User: Which surface of the target does this minibinder cover? The target is the energy transducer TonB from an unclassified Hymenobacter, possibly just one domain of it.

Target sequence: MLQRYDYDKQKLLYFRPGPDITCHAEVSPGKWSYVHPDQPPLFVGGDATLSQYTTQLNYPQAAISRNIQGKVVVGFLIDTLGHTSNHHLVQRIGGGCDEEALRVAQLVPNQWIPARVGHRAVPVEYELPLNFRLAQP

Starting binder, 92 residues: SMSKKEIEKTLKKLEKFVDKLIKKGDYGEEDVYFALQILMEIVVDKNKTKKDKKQIKKILKKIKKLVKKGKKIKDYKKDRFNDIIRVLYEQL

Folding the sequences together gives this model.
Amino acid sequence: MLQRYDYDKQKLLYFRPGPDITCHAEVSPGKWSYVHPDQPPLFVGGDATLSQYTTQLNYPQAAISRNIQGKVVVGFLIDTLGHTSNHHLVQRIGGGCDEEALRVAQLVPNQWIPARVGHRAVPVEYELPLNFRLAQP
Amino acid sequence: SMSKKEIEKTLKKLEKFVDKLIKKGDYGEEDVYFALQILMEIVVDKNKTKKDKKQIKKILKKIKKLVKKGKKIKDYKKDRFNDIIRVLYEQL
Repeated sequence: MLQRYDYDKQKLLYFRPGPDITCHAEVSPGKWSYVHPDQPPLFVGGDATLSQYTTQLNYPQAAISRNIQGKVVVGFLIDTLGHTSNHHLVQRIGGGCDEEALRVAQLVPNQWIPARVGHRAVPVEYELPLNFRLAQP
Repeated sequence: SMSKKEIEKTLKKLEKFVDKLIKKGDYGEEDVYFALQILMEIVVDKNKTKKDKKQIKKILKKIKKLVKKGKKIKDYKKDRFNDIIRVLYEQL
């Protein structure tokens, strides 16, 4: 559930930049480095909205039969306009899970707020984890 | 997810809030973040109508004015707000 501004107290209770994170960013043409962006990338609607897509995994039957579990990581570019491209696998677990994670990551809408270092928008590589678990905790 | 009625009521309240900020002239980045946060929630909501989209665009124009004229808003924060406004327009 998203936090909201309390009208009676006139205080912002939620909308903050994401946690202080390191991003792999194109700081100049062709030059990539790991930086702490001044303004990290943000998915419109926040983590709650993003999770609506990332929890829609179709668990492959082959992975179920083989008890394959774990985290698949899909990487993609978020450009200076917040548009995504170049979805690829960073971490695999097999059993068809990798293809399913890639499918789901590509269903995430193209609605990112771009990252900025200083006052410049920069392209960043984003890593989206998708968890495959067979049993509830 | 908000009902269609809740969306319409929220947009009316938000526009009144933004209008008050424009009139008073005394506001900061937190006021702008608040308004944009509410719009981000509504823009991704499947229950928004064509009338709601038109209302959202109207409010976004007013928020853009707040950002431009905001004396208490640092320039690099204005860049972020303009990014959010642009992206929200793209989703409408």

Advisor: Mostly loops. The binder's helix 2 lies against the target's N-terminal stretch, including Tyr7, Leu12 and Phe15, and reaches target Val44. Helix 4 covers target Gln39, Leu81 and the run from Gln111 to Arg116. All structures and binding changes here are computed, and none is confirmed by measurement.

User: The starting design is our baseline. In binder helix 4, Tyr76 grazes target Gln39, while Asp83 rests on target Pro114 and forms a salt bridge with Arg116. Do Y76L and D83A together reduce affinity?

Advisor: Yes, the predicted drop is large, and the baseline stays. No reliable pose emerges. Losing the salt bridge is a plausible cause, though the two substitutions are not separated.

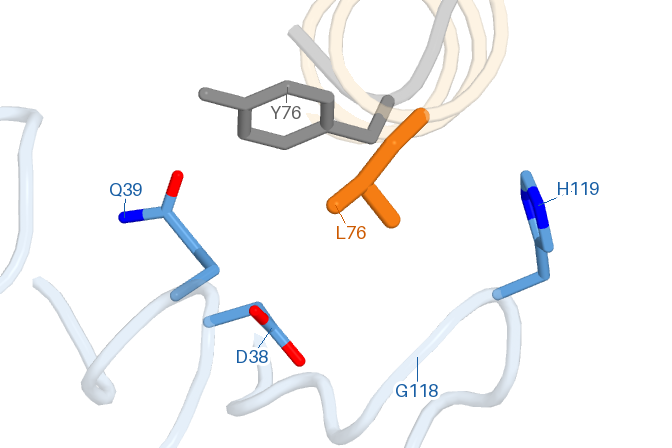
Y76L near target Gln39 and His119, with the old side chain gray, the new one orange and target residues blue. In every panel, a dashed line is a polar contact in that particular model; the discussion ignores those that don't recur across predictions.

User: Binder Gln37, in helix 2, lies against target Phe15. With Q37E and Y76D, would the binder hold on more firmly?

Advisor: Yes, more firmly in the prediction, so this variant becomes the baseline. The pose shifts: Glu37 touches target Tyr14 as well as Phe15, and binder Lys13 and Phe34 reach target Leu2. Asp76 still only grazes target Gln39. The broader contact may help, but neither substitution earns sole credit.

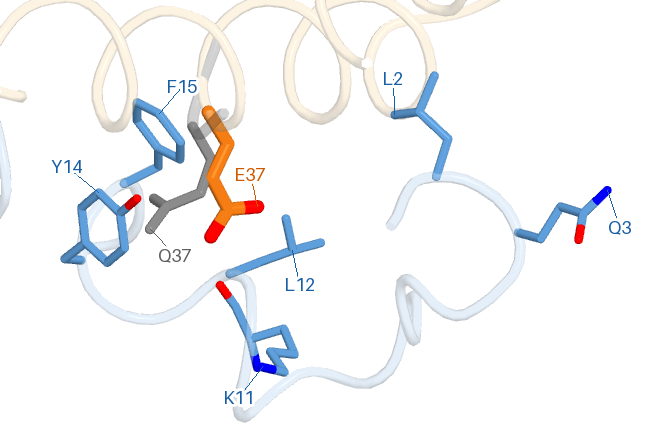
Q37E beside target Leu12, Tyr14 and Phe15.

User: Binder Leu14, in helix 1, brushes target Leu2. In helix 4, Lys77 brushes target Gln39, and Val87 sits against target Gln111, Trp112 and Ile113. What is your estimate for L14S, K77N and V87T?

Advisor: They weaken binding greatly, by this estimate, and are dropped. The complex has no dependable pose. Threonine may bring a hydroxyl to a spot that prefers hydrocarbon, or serine may loosen the binder's fold.

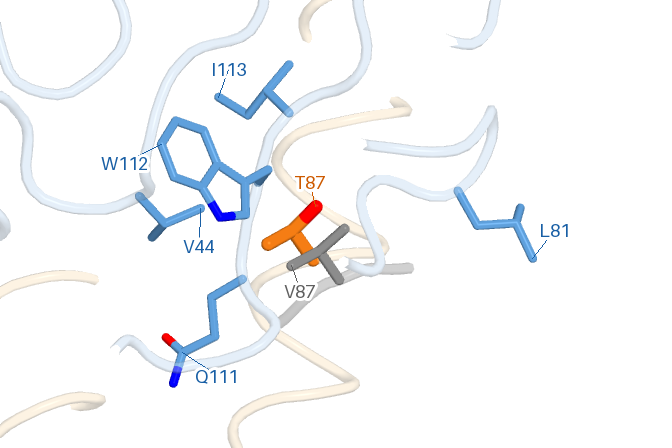
V87T beside target Gln111, Trp112 and Ile113.

User: Binder Asp79, in helix 4, leans on target Arg116. Does D79W reduce affinity?

Advisor: Yes, sharply in the prediction, so Asp79 stays. No trustworthy pose is found. The bulky indole probably fits poorly beside the arginine, where a smaller polar group can sit.

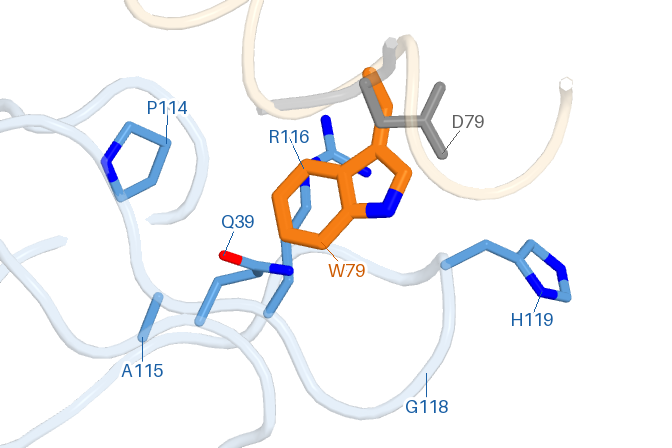
D79W laid onto the earlier pose, near target Pro114 and Arg116.

User: Binder Gln91, at the end of helix 4, touches target Gln111 and hydrogen-bonds to the backbone of Asn110. Would Q91M give a firmer hold?

Advisor: Yes, a firmer one is predicted, and this is the new baseline. Met91 gives up the hydrogen bond but keeps target Gln111 and adds target Val44. Binder Val44 gains target Gly45, while several contacts with target Leu2 disappear. A flexible nonpolar chain seems to suit the nearby valine.

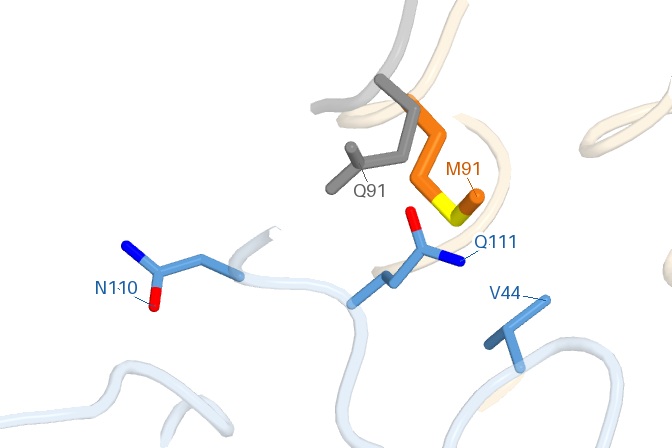
Q91M among target Val44, Asn110 and Gln111.

User: Binder Asp75, in helix 4, just reaches target His119. Does D75E strengthen, weaken or preserve binding?

Advisor: It preserves it, by this estimate, and the baseline stands. Glutamate also only skims the histidine, so the extra length apparently offers little here.

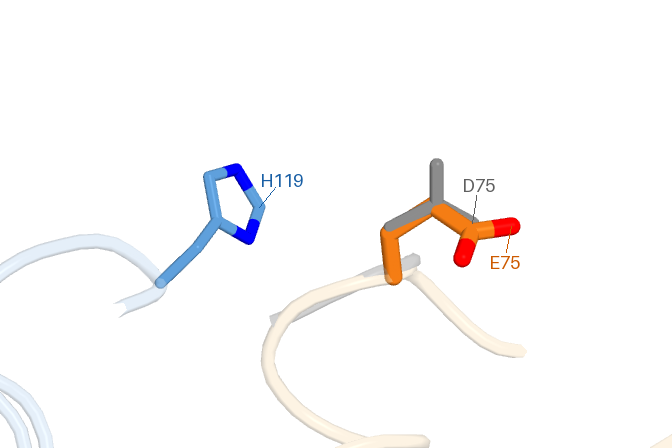
D75E near target His119.

User: Binder Lys13 in helix 1 and Glu30 in helix 2 have no lasting target contact. Do K13E and E30M reduce affinity?

Advisor: No, predicted affinity is about level, and neither is kept. The pose shifts, and Glu13 meets target Leu2 while Met30 stays free. Binder Phe34 trades target Tyr7 for Leu2, and binder Met40 gains target Tyr14. These exchanges may cancel out.

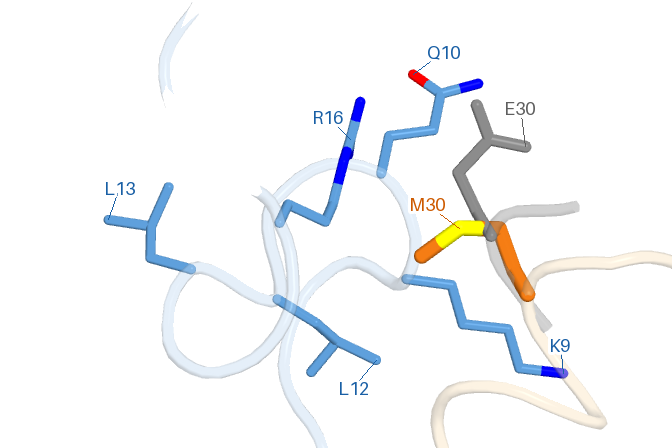
E30M near target Lys9, Gln10 and Arg16.

User: Binder Glu37 now only skims target Leu13 through Arg16, and Asp76 skims target Gln39 and His119. Would E37M with D76Q hold more firmly?

Advisor: No, about as firmly in the prediction, so the baseline remains. In a shifted pose, Met37 touches target Tyr7, Gln10 and Tyr14. Gln76 lies against target Gly118 and His119 and hydrogen-bonds to the glycine's backbone. Neither negative charge looks essential.

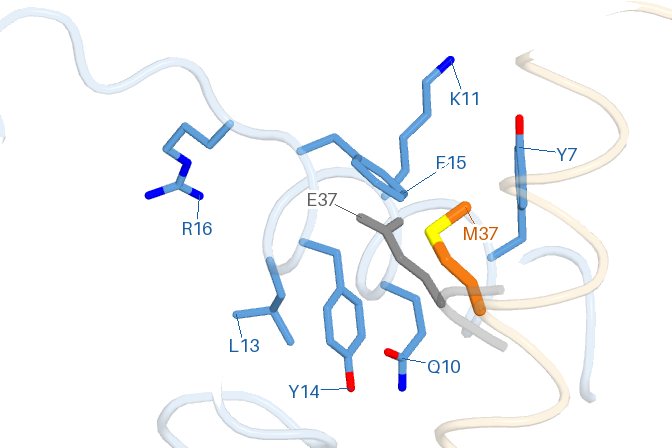
E37M among target Tyr7, Gln10 and Tyr14.

User: In binder helix 1, Thr10 has no steady contact and Phe17 touches target Tyr7. In helix 4, Arg80 touches target Gln39 and Ile113 and hydrogen-bonds to the backbones of Pro40 and Pro114. How do you rate T10I, F17Y and R80H?

Advisor: They strengthen binding, by this estimate, and all enter the baseline. Ile10 meets target Tyr7, and Tyr17 moves to target Leu2. His80 lacks the backbone bonds but rests on target Gln39 and hydrogen-bonds to it. Binder Asp76 settles against target His119. A compact polar ring may suit the glutamine, although any of the three could be responsible.

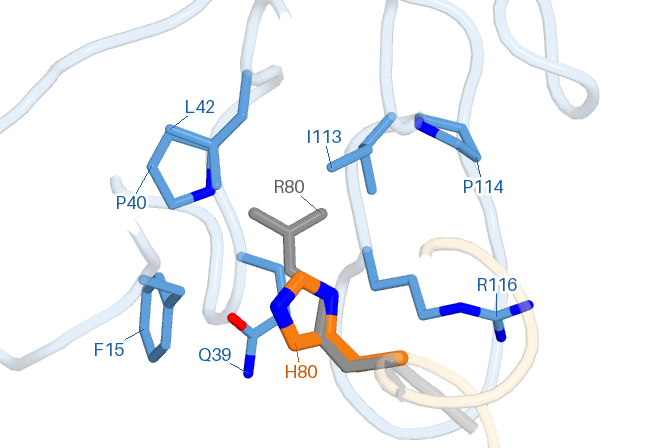
R80H near target Gln39, Pro40 and Pro114.

User: Binder Phe34, in helix 2, covers target Leu2, Gln3 and Arg4. Asp79 has a salt bridge to target Arg116, and Met91 touches target Val44 and Gln111. Do F34Q, D79Q and M91T reduce affinity?

Advisor: No, the prediction is little changed, and they are not adopted. Gln34 merely brushes target Arg16, Gln79 hydrogen-bonds to target Arg116, and Thr91 keeps only target Gln111. Binder Ile10 loses target Tyr7. New helix 2 contacts with target Leu13, Tyr14 and Phe15 may compensate.

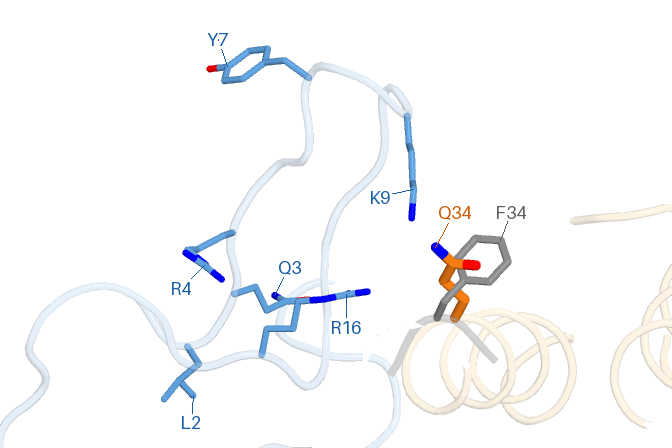
F34Q near target Leu2, Arg4 and Arg16.

User: Binder Ile10 touches target Tyr7, Tyr17 touches target Leu2, and Lys50 in helix 3 has no steady partner. Would I10V, Y17F and K50E tighten the hold?

Advisor: No, the expected hold is much the same, and the baseline stays. Val10 loses the tyrosine, Phe17 touches target Met1, and Glu50 remains free. This suggests that the earlier gain depends little on Ile10 or Tyr17, pointing indirectly to His80.

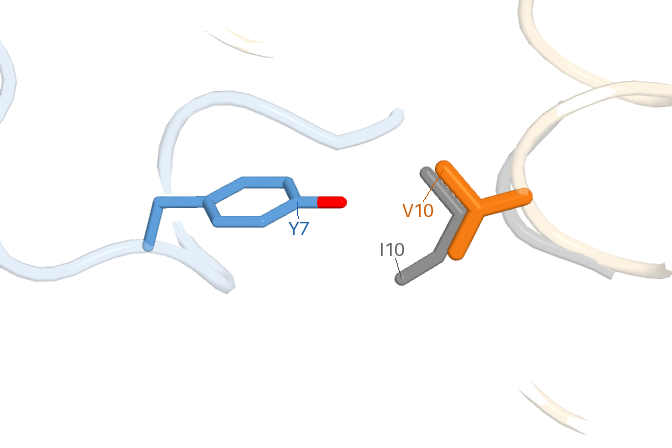
I10V near target Tyr7.

User: Binder Glu29, in helix 2, makes no stable target contact. What is your estimate for E29D?

Advisor: It preserves predicted binding and is not kept. Aspartate carries the same charge and likewise finds no partner. Binder Ile10 slips off target Tyr7 at no evident cost.

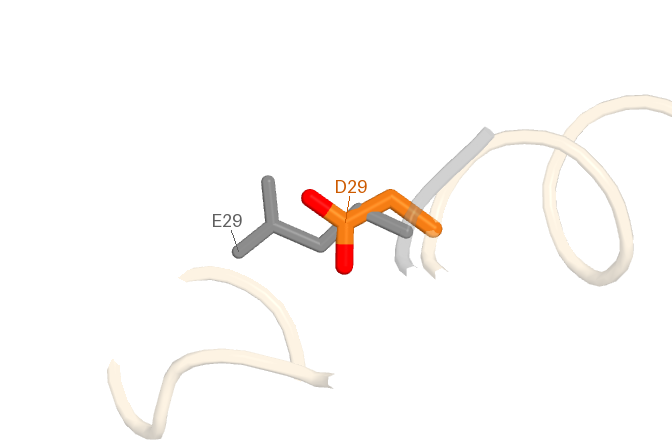
E29D, with no target residue close enough to draw.

User: Binder Ile10 rests on target Tyr7, and Asp83 still touches target Pro114 and pairs with Arg116. Do I10A and D83S reduce affinity?

Advisor: Yes, predicted affinity falls, and both are discarded. The binder takes a different pose, with Ala10 on target Phe15 and Ser83 out of steady contact. Both variants lacking Asp83 fare worse, which implicates its salt bridge, though each carries another substitution.

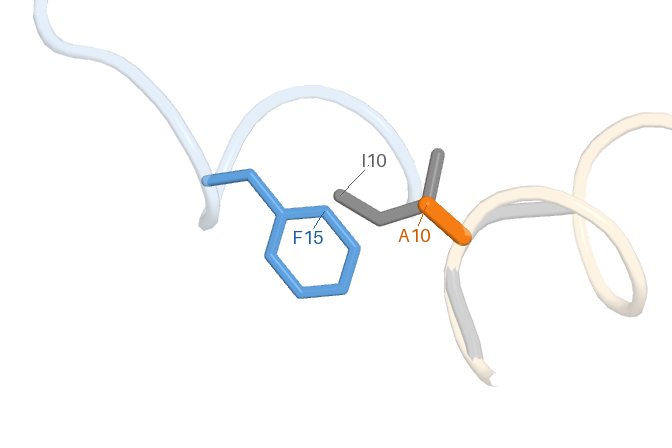
I10A near target Phe15, with the old binder laid onto the new pose.

User: Binder Leu14 grazes target Leu2, Phe34 covers target Leu2 through Arg4, and Ile84 in helix 4 touches target Ile113. Would L14Q, F34V and I84F hold more firmly?

Advisor: No, less firmly in the prediction, so the baseline stands. Gln14 brushes target Gln10, Val34 meets target Leu12, and Phe84 keeps target Ile113. The pose shifts, and binder His80 loses its hydrogen bond to target Gln39. The larger ring might displace helix 4, or a polar residue at position 14 might loosen the fold.

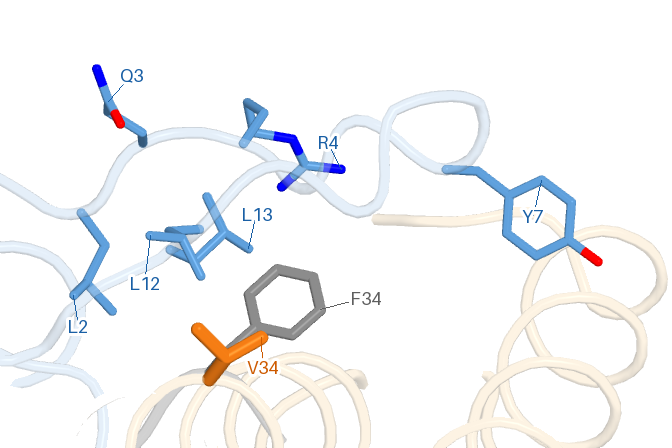
F34V near target Leu2, Arg4 and Leu12.

User: Binder Tyr33, in helix 2, lies on target Phe15. Does Y33F strengthen, weaken or preserve binding?

Advisor: It preserves it, by this estimate, and Tyr33 stays. Phe33 keeps target Phe15 and adds Arg16. The ring presumably makes the contact, leaving the hydroxyl dispensable.

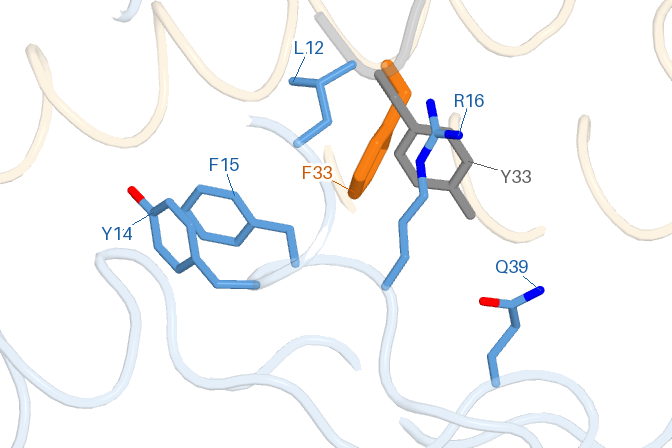
Y33F beside target Phe15 and Arg16.

User: Binder Asp76 rests against target His119. Does D76R reduce affinity?

Advisor: No, it leaves predicted affinity about as is, and is not carried forward. Arg76 forms a salt bridge with target Asp38 and touches Gly118 and His119, while binder Ile10 and Glu37 lose target Tyr7 and Leu12, respectively. This edge position seems to accept either charge.

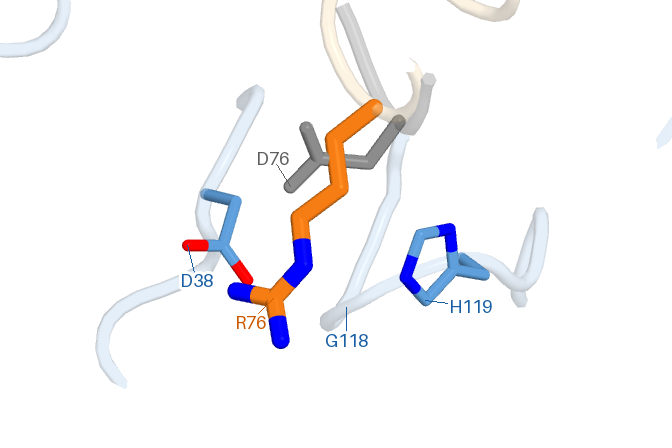
D76R among target Asp38, Gly118 and His119.

User: Binder Met2, in the N-terminal loop, has no consistent target contact. Would M2I give a firmer hold?

Advisor: No, the modelled hold is similar, so Met2 remains. Isoleucine finds no steady partner either, which probably explains the indifference.

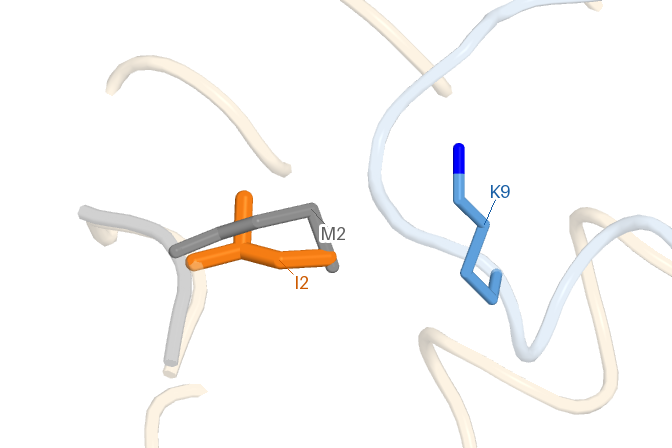
M2I near target Lys9.

User: Binder Arg86, in helix 4, lies against target Leu81 and hydrogen-bonds to its backbone. What is your estimate for R86F?

Advisor: It weakens predicted binding, and Arg86 stays. Phe86 makes no lasting contact, and binder Ile10 loses target Tyr7. Phenylalanine cannot donate the hydrogen bond, the likeliest reason for the decline.

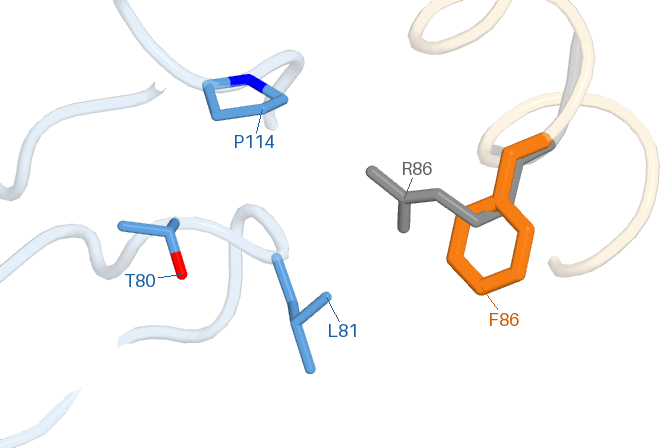
R86F near target Thr80, Leu81 and Pro114.

User: Binder Phe81, in helix 4, has no steady target contact. Does F81L reduce affinity?

Advisor: No, it raises predicted affinity and joins the baseline. Leu81 is also out of contact, but binder Tyr17 gains a hydrogen bond to target Gln10, and binder Tyr33 and Phe34 reach target Leu12. Binder Ile10 and Asp79 lose target Tyr7 and Arg116, respectively. The effect looks indirect, perhaps through repacking of the binder's helices.

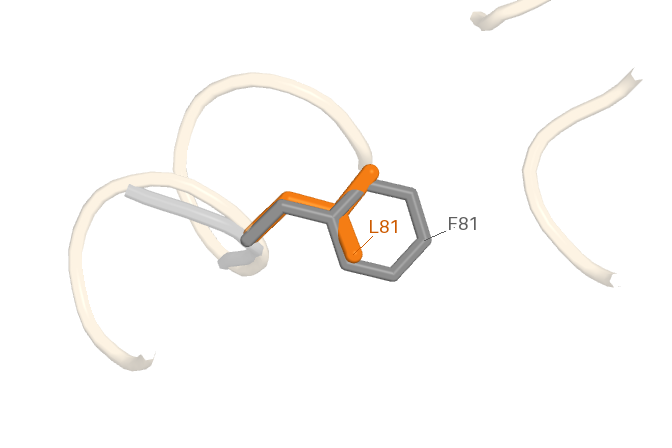
F81L, with no target residue near enough to show.

User: Which design comes out best overall?

Advisor: The one carrying T10I, F17Y, Q37E, Y76D, R80H, F81L and Q91M. It is predicted to bind far better than the start, with a confidently modelled interface.

Final sequence: SMSKKEIEKILKKLEKYVDKLIKKGDYGEEDVYFALEILMEIVVDKNKTKKDKKQIKKILKKIKKLVKKGKKIKDDKKDHLNDIIRVLYEML

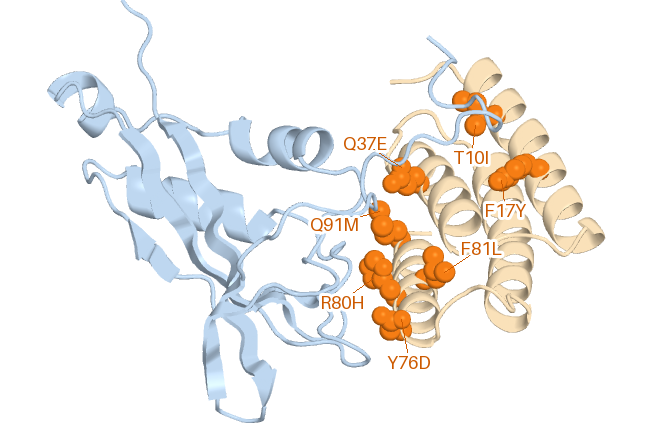
The whole final complex, with the target pale blue, the binder pale orange and side chains that differ from the start as orange spheres.

User: What does this target want from a binder?

Advisor: Along helix 4, the predictions favor polar partners around a nonpolar strip. Binder Asp83 pairs with target Arg116, Arg86 donates a hydrogen bond to the backbone of target Leu81, and His80 bonds to target Gln39. Between these, binder Ile84 and Val87 cover target Ile113, while Leu88 and Met91 meet target Val44. Of these positions, only 86 and 91 are tested alone.

On helix 2, they favor an aromatic ring at 33 against target Phe15. In the final model, binder Phe34 and Met40 add nonpolar contact, and Glu37 bonds to the backbone of target Leu13 through Phe15 and pairs with target Arg4, although 34 and 37 tolerate other side chains. Leucine is preferred to phenylalanine at binder position 81, away from the interface.

The predictions argue against tryptophan at 79 and phenylalanine at 86. Less certainly, they disfavor removing the acid at 83, enlarging 84, or making 14 or 87 polar. The substitutions tried at binder positions 2, 29 and 75, like reversing the charge at 76, make little predicted difference.